Researcher: The surface this antibody Fv covers on bacterial 6-carboxy-5,6,7,8-tetrahydropterin synthase combines helical stretches with a glutamate-rich loop. The target sequence is: MSTRIFRLTVDDHIMIAHSLQSPFFGPAQGLHGATLSIHATFERAGLDEHGVVMDIGEATGLLDQALAPLRYANLDERPEFEGTYSTTEKVIEHIAETLTSQLPEGHGLRALEVEAEEHPRARAEVRVELV

The starting heavy (HC) and light (LC) variable domains are: VH: QVQLKQSGPGLVQPSQSLSITCTVSGFSLTNNAIHWVRQSPGKGLEWLGVIKINGKAKYNTPFTSRLSINKDNSKSQVFFKMNSLQSNDTAIYYCARDGDTPTASLHYWGQGTLVTVSA VL: DILLTQSPVILSVSPGERVSFSCRASQSIYPYLHWYQQRTNGSPRLLIKYAKALESGIPSRFSGSGSGTDFTLSINSVESEDIADYYCQQSLQSPLTFGAGTKLELK

Predicted complex (target, then binder):
């Protein structure tokens, strides 16, 4: 019995402004801009009846929909970030929740991962188990 | 277990002030904002404002001149104060919190505080 | 402010029937629309996030759908415990706003 796991990743980016208002964050306490490179990965055990993890057009569309309110946004003004610091981890947690909520019924996926890179040498990732 | 407990019901005379304390448990106010929503026969559910993790409040525009929300993180308490109440301020007042992911949907609610403004 | 208009004001149904609740927004907000149930003397209970995602512990007879400005909550077979008021709420922008609600009652 095959245990092959297949993954499809689609990429995008957003430009945001935010401030992280705690002494812990040092200079990031001030309002500043950032570009986040976003990678959404859809994971499936086996392939569907068309031999894919999921339609690439659908995957890119879902990511674009999730990112739309964040493009060129001041995250300090976004309702979803009223109760948290808008750290990279919290931003991708929000993106992952939006993506998960919009998955088609019967999607067959076992997990969804969202990764963001603000700086070339560091990235953060969240994994959502769907099964 | 996440809980929000509100101080009990109140009868308020016209032009007086309303004070409600929302005491939270199972989570920290340093990491979670608390929203306030009221429910009245005339206007239904109405968002009043939020006390953010950094201690600053944001108020719905009609209430900016008479609403004050503060908190004490160490006591796990949020303090809601509204001045100059009139009869149309009669409502059930709720404190509420988002879920564990940042969505701005209100997953956790206090039990509500009925406030009656006498005629 | 984003206005949410719910219709009808009251739904009267027999047990086992399918019902649908309508919420219309004054501007495009999909998927930033959430549904709540409120039973008599209870606090609001979150049922659905982001138009269609069922919250944990919510029965599968509940479902949501929508596009742009038009949103629907459905119960595919009404049970007696579903007697309540139902509200929609948007989270696209501050201030958060709610619909006026739809009351579900049994015939």
């Amino acid at each position: 019995m095959s245990t092959r796991i297949f993954r499809l990743t689609v990429d995008d980016h957003i430009m945001i402004a935010h401030s992280l208002q705690s002494p812990f964050f040092g200079p990031a306490q001030g309002l500043h801009g950032a570009t986040l490179s976003i990678h959404a990965t859809f994971e499936r055990a086996g392939l569907d009846e068309h031999g894919v993890v999921m339609d690439i057009g659908e995957a890119t569309g879902l990511l674009d929909q999730a990112l739309a309110p964040l493009r060129y946004a001041n995250l300090d003004e976004r309702p979803e970030f009223e109760g948290t610091y808008s750290t990279t981890e919290k931003v991708i947690e929000h993106i992952a929740e939006t993506l998960t909520s919009q998955l088609p019924e019967g999607h067959g996926l076992r997990a969804l991962e969202v990764e963001a890179e603000e700086h070339p040498r560091a990235r953060a990732e969240v994994r959502v188990e769907l099964v | 277990q996440v809980q929000l407990k509100q101080s009990g019901p109140g009868l308020v005379q016209p032009s007086q002030s309303l004070s409600i304390t929302c005491t939270v448990s199972g989570f920290s106010l340093t990491n979670n904002a608390i929203h306030w929503v009221r429910q009245s026969p005339g206007k239904g559910l109405e968002w009043l404002g939020v006390i953010k993790i950094n201690g600053k409040a944001k108020y719905n525009t009609p209430f900016t001149s008479r609403l004050s929300i503060n908190k004490d993180n160490s006591k796990s308490q949020v303090f809601f104060k509204m001045n100059s109440l009139q009869s149309n301020d009669t409502a059930i007042y709720y404190c509420a919190r988002d879920g564990d992911t940042p969505t701005a949907s209100l997953h956790y609610w206090g039990q509500g505080t009925l406030v009656t403004v006498s005629a | 402010d984003i206005l949410l208009t719910q219709s009808p004001v009251i739904l009267s149904v027999s047990p086992g029937e399918r019902v649908s609740f309508s919420c219309r927004a004054s501007q495009s907000i999909y998927p930033y629309l959430h549904w709540y149930q409120q039973r008599t003397n209870g606090s609001p209970r979150l049922l659905i996030k982001y138009a269609k995602a069922l919250e944990s512990g919510i029965p599968s007879r509940f479902s949501g759908s929508g596009s742009g400005t038009d949103f629907t909550l459905s119960i595919n077979s009404v049970e007696s415990e579903d007697i309540a008021d139902y509200y929609c709420q948007q989270s696209l922008q501050s201030p958060l706003t709610f619909g006026a609600g739809t009351k579900l009652e049994l015939k």

Modeller: All structures here are computed, so every effect on binding is a prediction, not a measurement. Numbering is sequential along each chain, and residues without HC or LC belong to the target.

Researcher: What does HC p.Thr103Asn with LC p.Leu96Tyr do?

Modeller: It ranks level with the start, which remains the baseline. HC Asn103, in CDR-H3, adds a hydrogen bond to Glu97, and LC Tyr96 rests on Pro79 as leucine does. HC Lys52 loses its salt bridge to Glu82, possibly offsetting the gain.

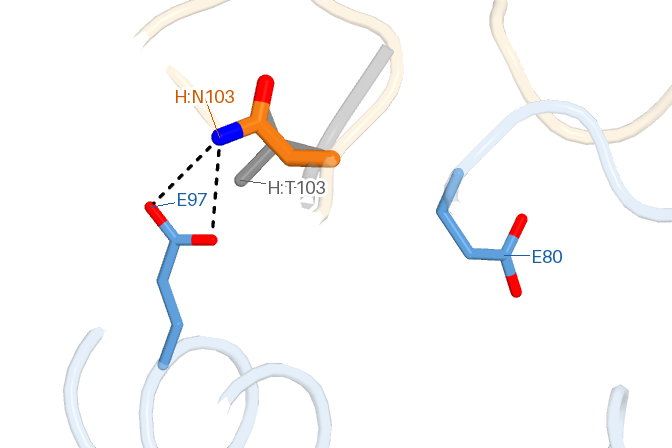
HC p.Thr103Asn near Glu80 and Glu97, with the old side chain gray, the new one orange and target residues blue. Here and below, any dashes link polar atoms that lie close in one sampled model; only those that persist from model to model count as bonds in the text.

Researcher: And HC p.Thr101Val with LC p.Pro31Asn?

Modeller: This mutant ranks higher and becomes the baseline. HC Val101 touches Glu97 as well as Glu93, perhaps suiting their nonpolar stems. In CDR-L1, LC Asn31 keeps Gln102 but leaves Gln65, while LC Tyr30 shifts onto Ala68 and Pro69 and LC Tyr32 gains a hydrogen bond to His94. Either mutation could be responsible.

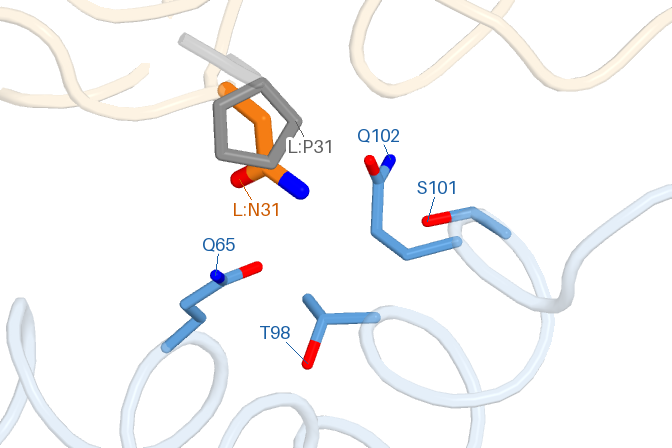
LC p.Pro31Asn with Gln65, Thr98, Ser101 and Gln102.

Researcher: What about HC p.Asn31Ser/p.Lys56Tyr/p.Lys58Asn with LC p.Ser94Ile?

Modeller: The ranking holds steady, so the baseline stays. HC Asn58 gives up lysine's salt bridge to Glu82, while LC Ile94 settles against Pro79 and Glu82, a plausible trade. HC positions 31 and 56 only graze the target either way.

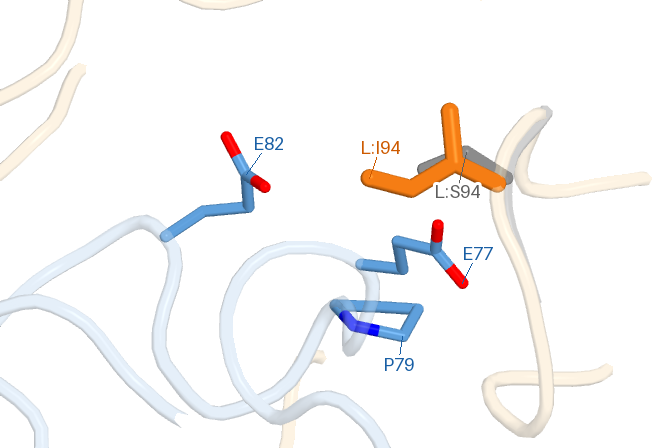
LC p.Ser94Ile with Glu77, Pro79 and Glu82.

Researcher: How does HC p.Asn31Thr fare with LC p.Asn31Ser/p.Lys52His/p.Ala53Thr?

Modeller: It ties with the baseline and is not kept. LC Ser31 and LC His52 form hydrogen bonds to Gln102, the histidine also to the Ser101 backbone. However, LC Thr53 loosens from Ser101, and LC Tyr50 loses its hold on both residues. Contacts seem redistributed rather than improved.

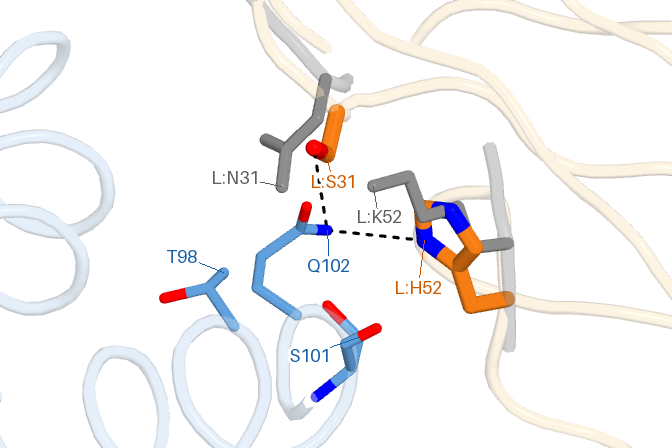
LC p.Asn31Ser/p.Lys52His with Thr98, Ser101 and Gln102.

Researcher: Take HC p.Val50His/p.Ile53Val/p.Asp98Gly with LC p.Tyr32Asn.

Modeller: That ranks lower and is dropped. LC Asn32 loses the ring's contacts with Pro69 and His94, including the hydrogen bond, which is the likeliest cost. HC His50 still meets Glu82, HC Val53 still covers Gly83 through Tyr85, and HC Gly98 forfeits only a faint touch on Glu80.

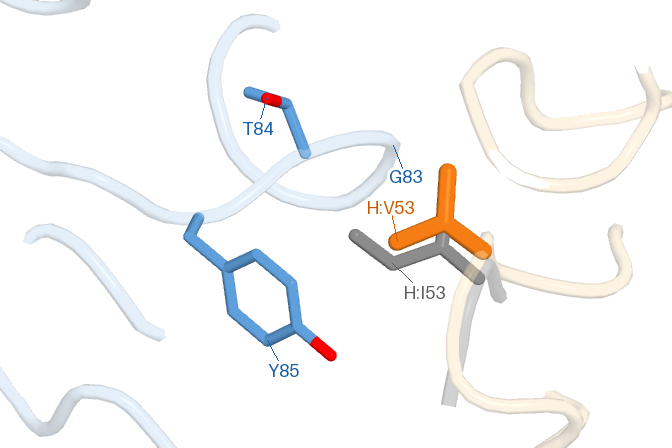
HC p.Ile53Val with Gly83, Thr84 and Tyr85.

Researcher: And HC p.Asp100Ser/p.Pro102Ile with LC p.Tyr32His/p.Tyr50Val?

Modeller: The mutant ranks far lower, leaving the baseline in place. LC Val50, in CDR-L2, scarcely reaches Ser101, whereas tyrosine lies along Glu97, Thr98 and Ser101. LC His32 loses His94, HC Ile102 exchanges Glu80 and Phe81 for Glu97, and HC Ser100 loses marginal contacts. Removing both tyrosines probably uncovers too much helix.

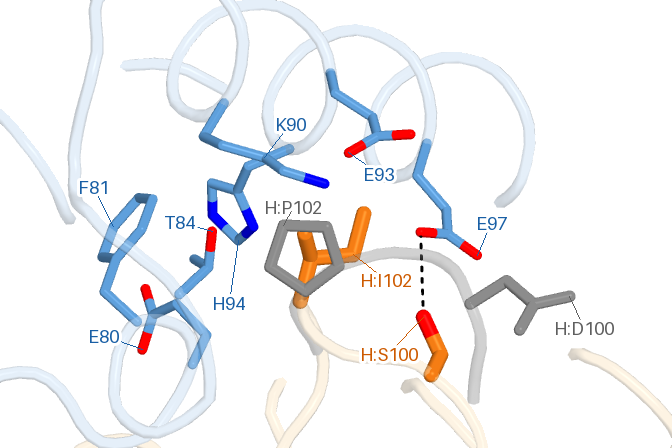
HC p.Asp100Ser/p.Pro102Ile with Glu80, Phe81, Thr84, Lys90, Glu93, His94 and Glu97.

Researcher: What happens with HC p.Lys58Arg/p.Asp98Thr/p.Thr103Ser and LC p.Leu92Asn?

Modeller: It ranks higher, and all four mutations enter the baseline. HC Arg58 keeps the Glu82 salt bridge and also hydrogen-bonds to the Asp76 backbone. HC Ser103 pairs backbone to backbone with Glu80, and LC Asn92 adds a side-chain hydrogen bond to Arg78. HC Thr98 makes no lasting contact but removes a negative charge near Glu80. The loop appears better held, though no single mutation can claim the credit.

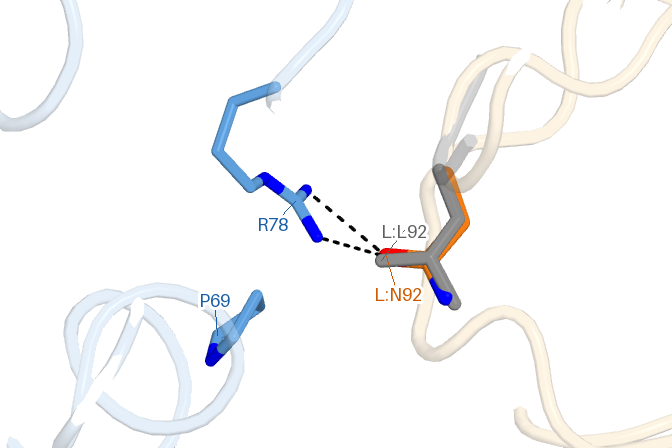
LC p.Leu92Asn with Pro69 and Arg78.

Researcher: How about HC p.Asn31Asp/p.Ser103Glu with LC p.Tyr30Leu/p.Tyr50Ile?

Modeller: Far lower is where this one ranks, and it is discarded. LC Ile50 retains Ser101 and the backbone bond to Gln102 but loses His94, Glu97 and Thr98, suggesting that the ring's breadth matters. HC Glu103 loses the Glu80 backbone bond, LC Leu30 lets go of Ala68, and HC Asp31 stays peripheral.

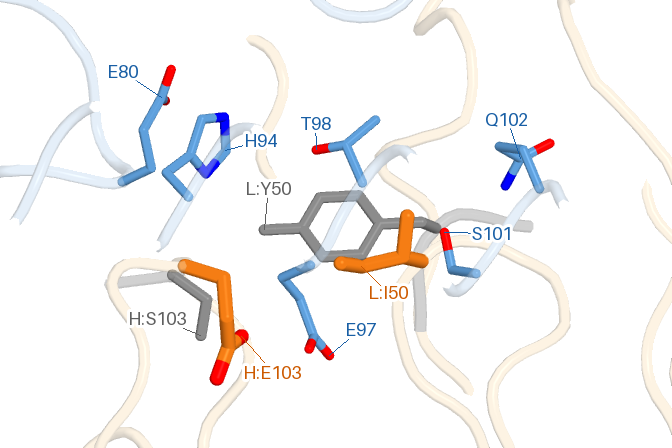
LC p.Tyr50Ile and HC p.Ser103Glu with Glu80, His94, Glu97, Thr98, Ser101 and Gln102.

Researcher: And HC p.Lys52Ser/p.Ser103Asp with LC p.Tyr30Phe/p.Leu96Val?

Modeller: There is no real change in rank, or in the baseline. HC Asp103 loses the Glu80 bond and sits near the like-charged Glu97, but HC Ser52 now meets Gly83, and other HC residues close on Glu82, perhaps compensating. LC Phe30 and LC Val96 preserve their predecessors' contacts.

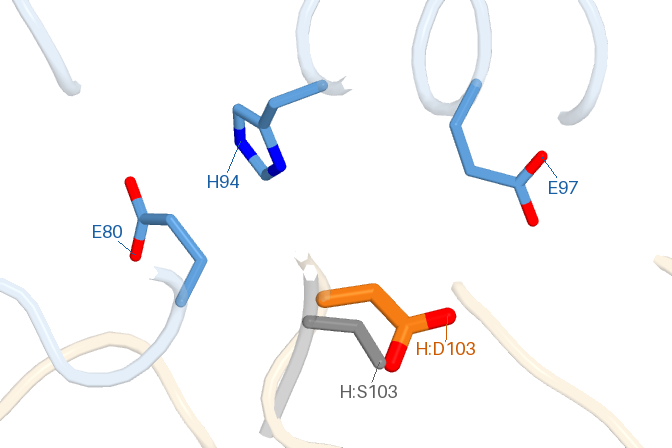
HC p.Ser103Asp with Glu80, His94 and Glu97.

Researcher: What of HC p.Val101Ile with LC p.Leu96Val?

Modeller: The two designs rank alike, so the baseline stands. HC Ile101 lies against the same Glu93 and Glu97, and LC Val96 still reaches Pro79. Both sites seem to tolerate small changes in aliphatic size.

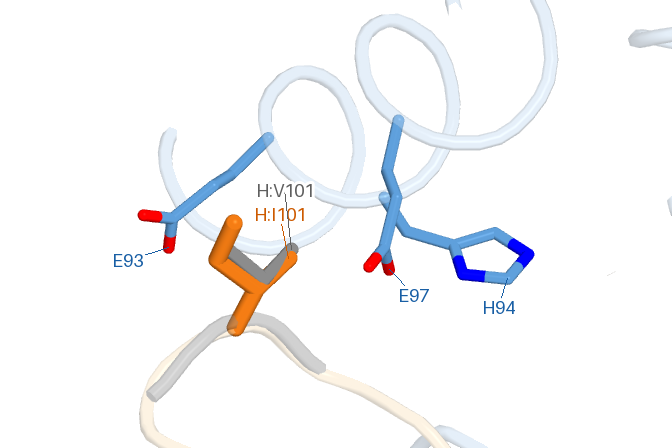
HC p.Val101Ile with Glu93, His94 and Glu97.

Researcher: Consider HC p.Ser103Arg/p.Ala104Gly.

Modeller: This pair ranks lower and is set aside. HC Arg103 touches Glu80 and Thr84 but loses the backbone bond and approaches the positive Lys90. HC Gly104 loses Pro79, and HC Pro102 slips off Phe81, Thr84 and Lys90. Charge repulsion or a more flexible CDR-H3 could be responsible.

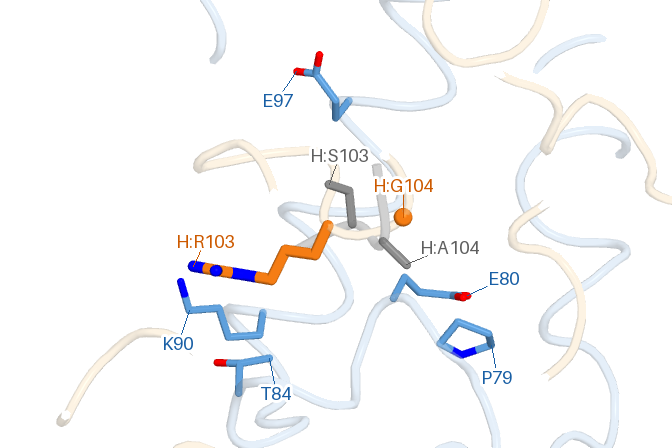
HC p.Ser103Arg/p.Ala104Gly with Pro79, Glu80, Thr84, Lys90 and Glu97.

Researcher: And HC p.Asn31Arg/p.Asn32Tyr/p.Pro102Ala/p.Ser105Ala?

Modeller: It ranks about even with the baseline, which is retained. HC Ala102 sheds Thr84, Lys90 and Glu93 yet keeps Phe81 and the backbone bond to His94, which may be what counts. New contacts elsewhere with Glu82 and Gly83 may also help. The other mutated positions make little or no contact.

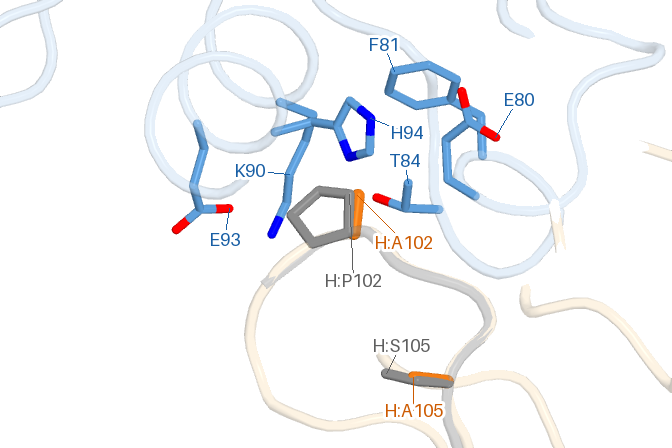
HC p.Pro102Ala/p.Ser105Ala with Glu80, Phe81, Thr84, Lys90, Glu93 and His94.

Researcher: What does HC p.Ala104Leu with LC p.Tyr50Asp give?

Modeller: A mutant that ranks far lower and goes no further. LC Asp50 loses the ring's contacts with His94, Glu97 and Thr98 and puts a negative charge beside Glu97, both probably costly. HC Leu104 still meets Pro79, but neighbouring HC Ser103 loses its Glu80 bond.

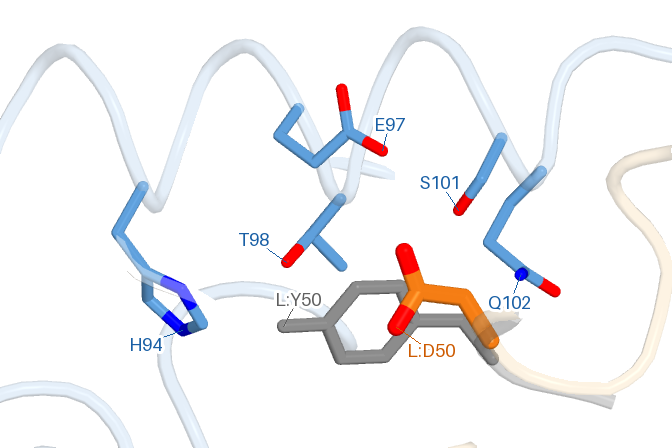
LC p.Tyr50Asp with His94, Glu97, Thr98, Ser101 and Gln102.

Researcher: And LC p.Tyr50Trp/p.Gln93Glu?

Modeller: The rank is essentially unchanged, and neither mutation is kept. LC Trp50 covers the same helical stretch as tyrosine and adds a hydrogen bond to Glu97, so another large aromatic seems to serve. LC Glu93, like glutamine, only brushes Pro79.

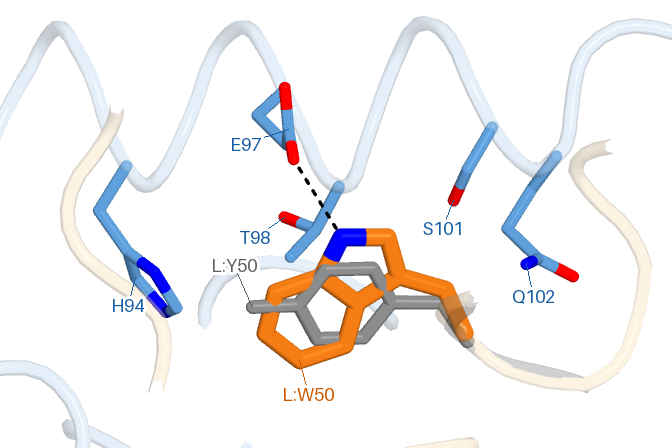
LC p.Tyr50Trp with His94, Glu97, Thr98, Ser101 and Gln102.

Researcher: Which design is best overall?

Modeller: The one carrying HC p.Lys58Arg/p.Asp98Thr/p.Thr101Val/p.Thr103Ser and LC p.Pro31Asn/p.Leu92Asn, which ranks far higher than the start in predicted binding: VH: QVQLKQSGPGLVQPSQSLSITCTVSGFSLTNNAIHWVRQSPGKGLEWLGVIKINGKARYNTPFTSRLSINKDNSKSQVFFKMNSLQSNDTAIYYCARTGDVPSASLHYWGQGTLVTVSA VL: DILLTQSPVILSVSPGERVSFSCRASQSIYNYLHWYQQRTNGSPRLLIKYAKALESGIPSRFSGSGSGTDFTLSINSVESEDIADYYCQQSNQSPLTFGAGTKLELK

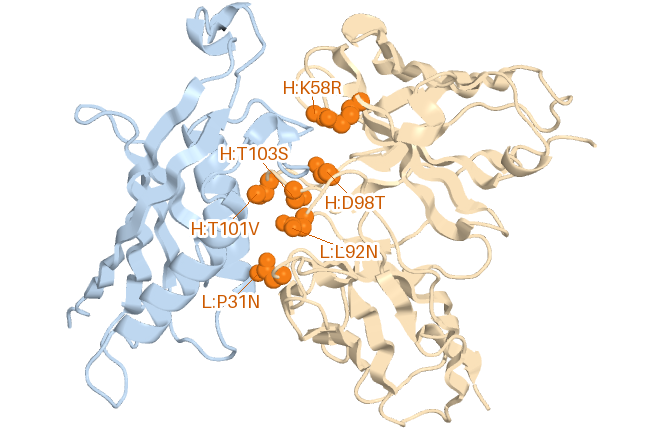
The final complex, with the target pale blue, the binder pale orange and side chains that differ from the start as orange spheres.

Researcher: So what does this target want from a binder?

Modeller: On the helices, the predictions favor a large aromatic at LC position 50 spanning His94 to Ser101, LC Tyr32 against Pro69 and His94, and an aromatic at LC position 30. LC Lys49 pairs with Glu97, a branched aliphatic suits HC position 101, and proline or alanine at HC position 102 bonds to His94 through the backbone.

On the loop, they favor HC Arg58 for Asp76 and Glu82, LC Asn92 for Arg78, HC Ser103 for Glu80, and nonpolar contacts from HC Ala104, LC Leu96 and HC Ile53.

They argue against smaller or acidic residues at LC position 50, replacing LC Tyr32, long charged side chains at HC position 103, and glycine at HC position 104. Each of those changes comes with other mutations, so its individual cost remains an inference.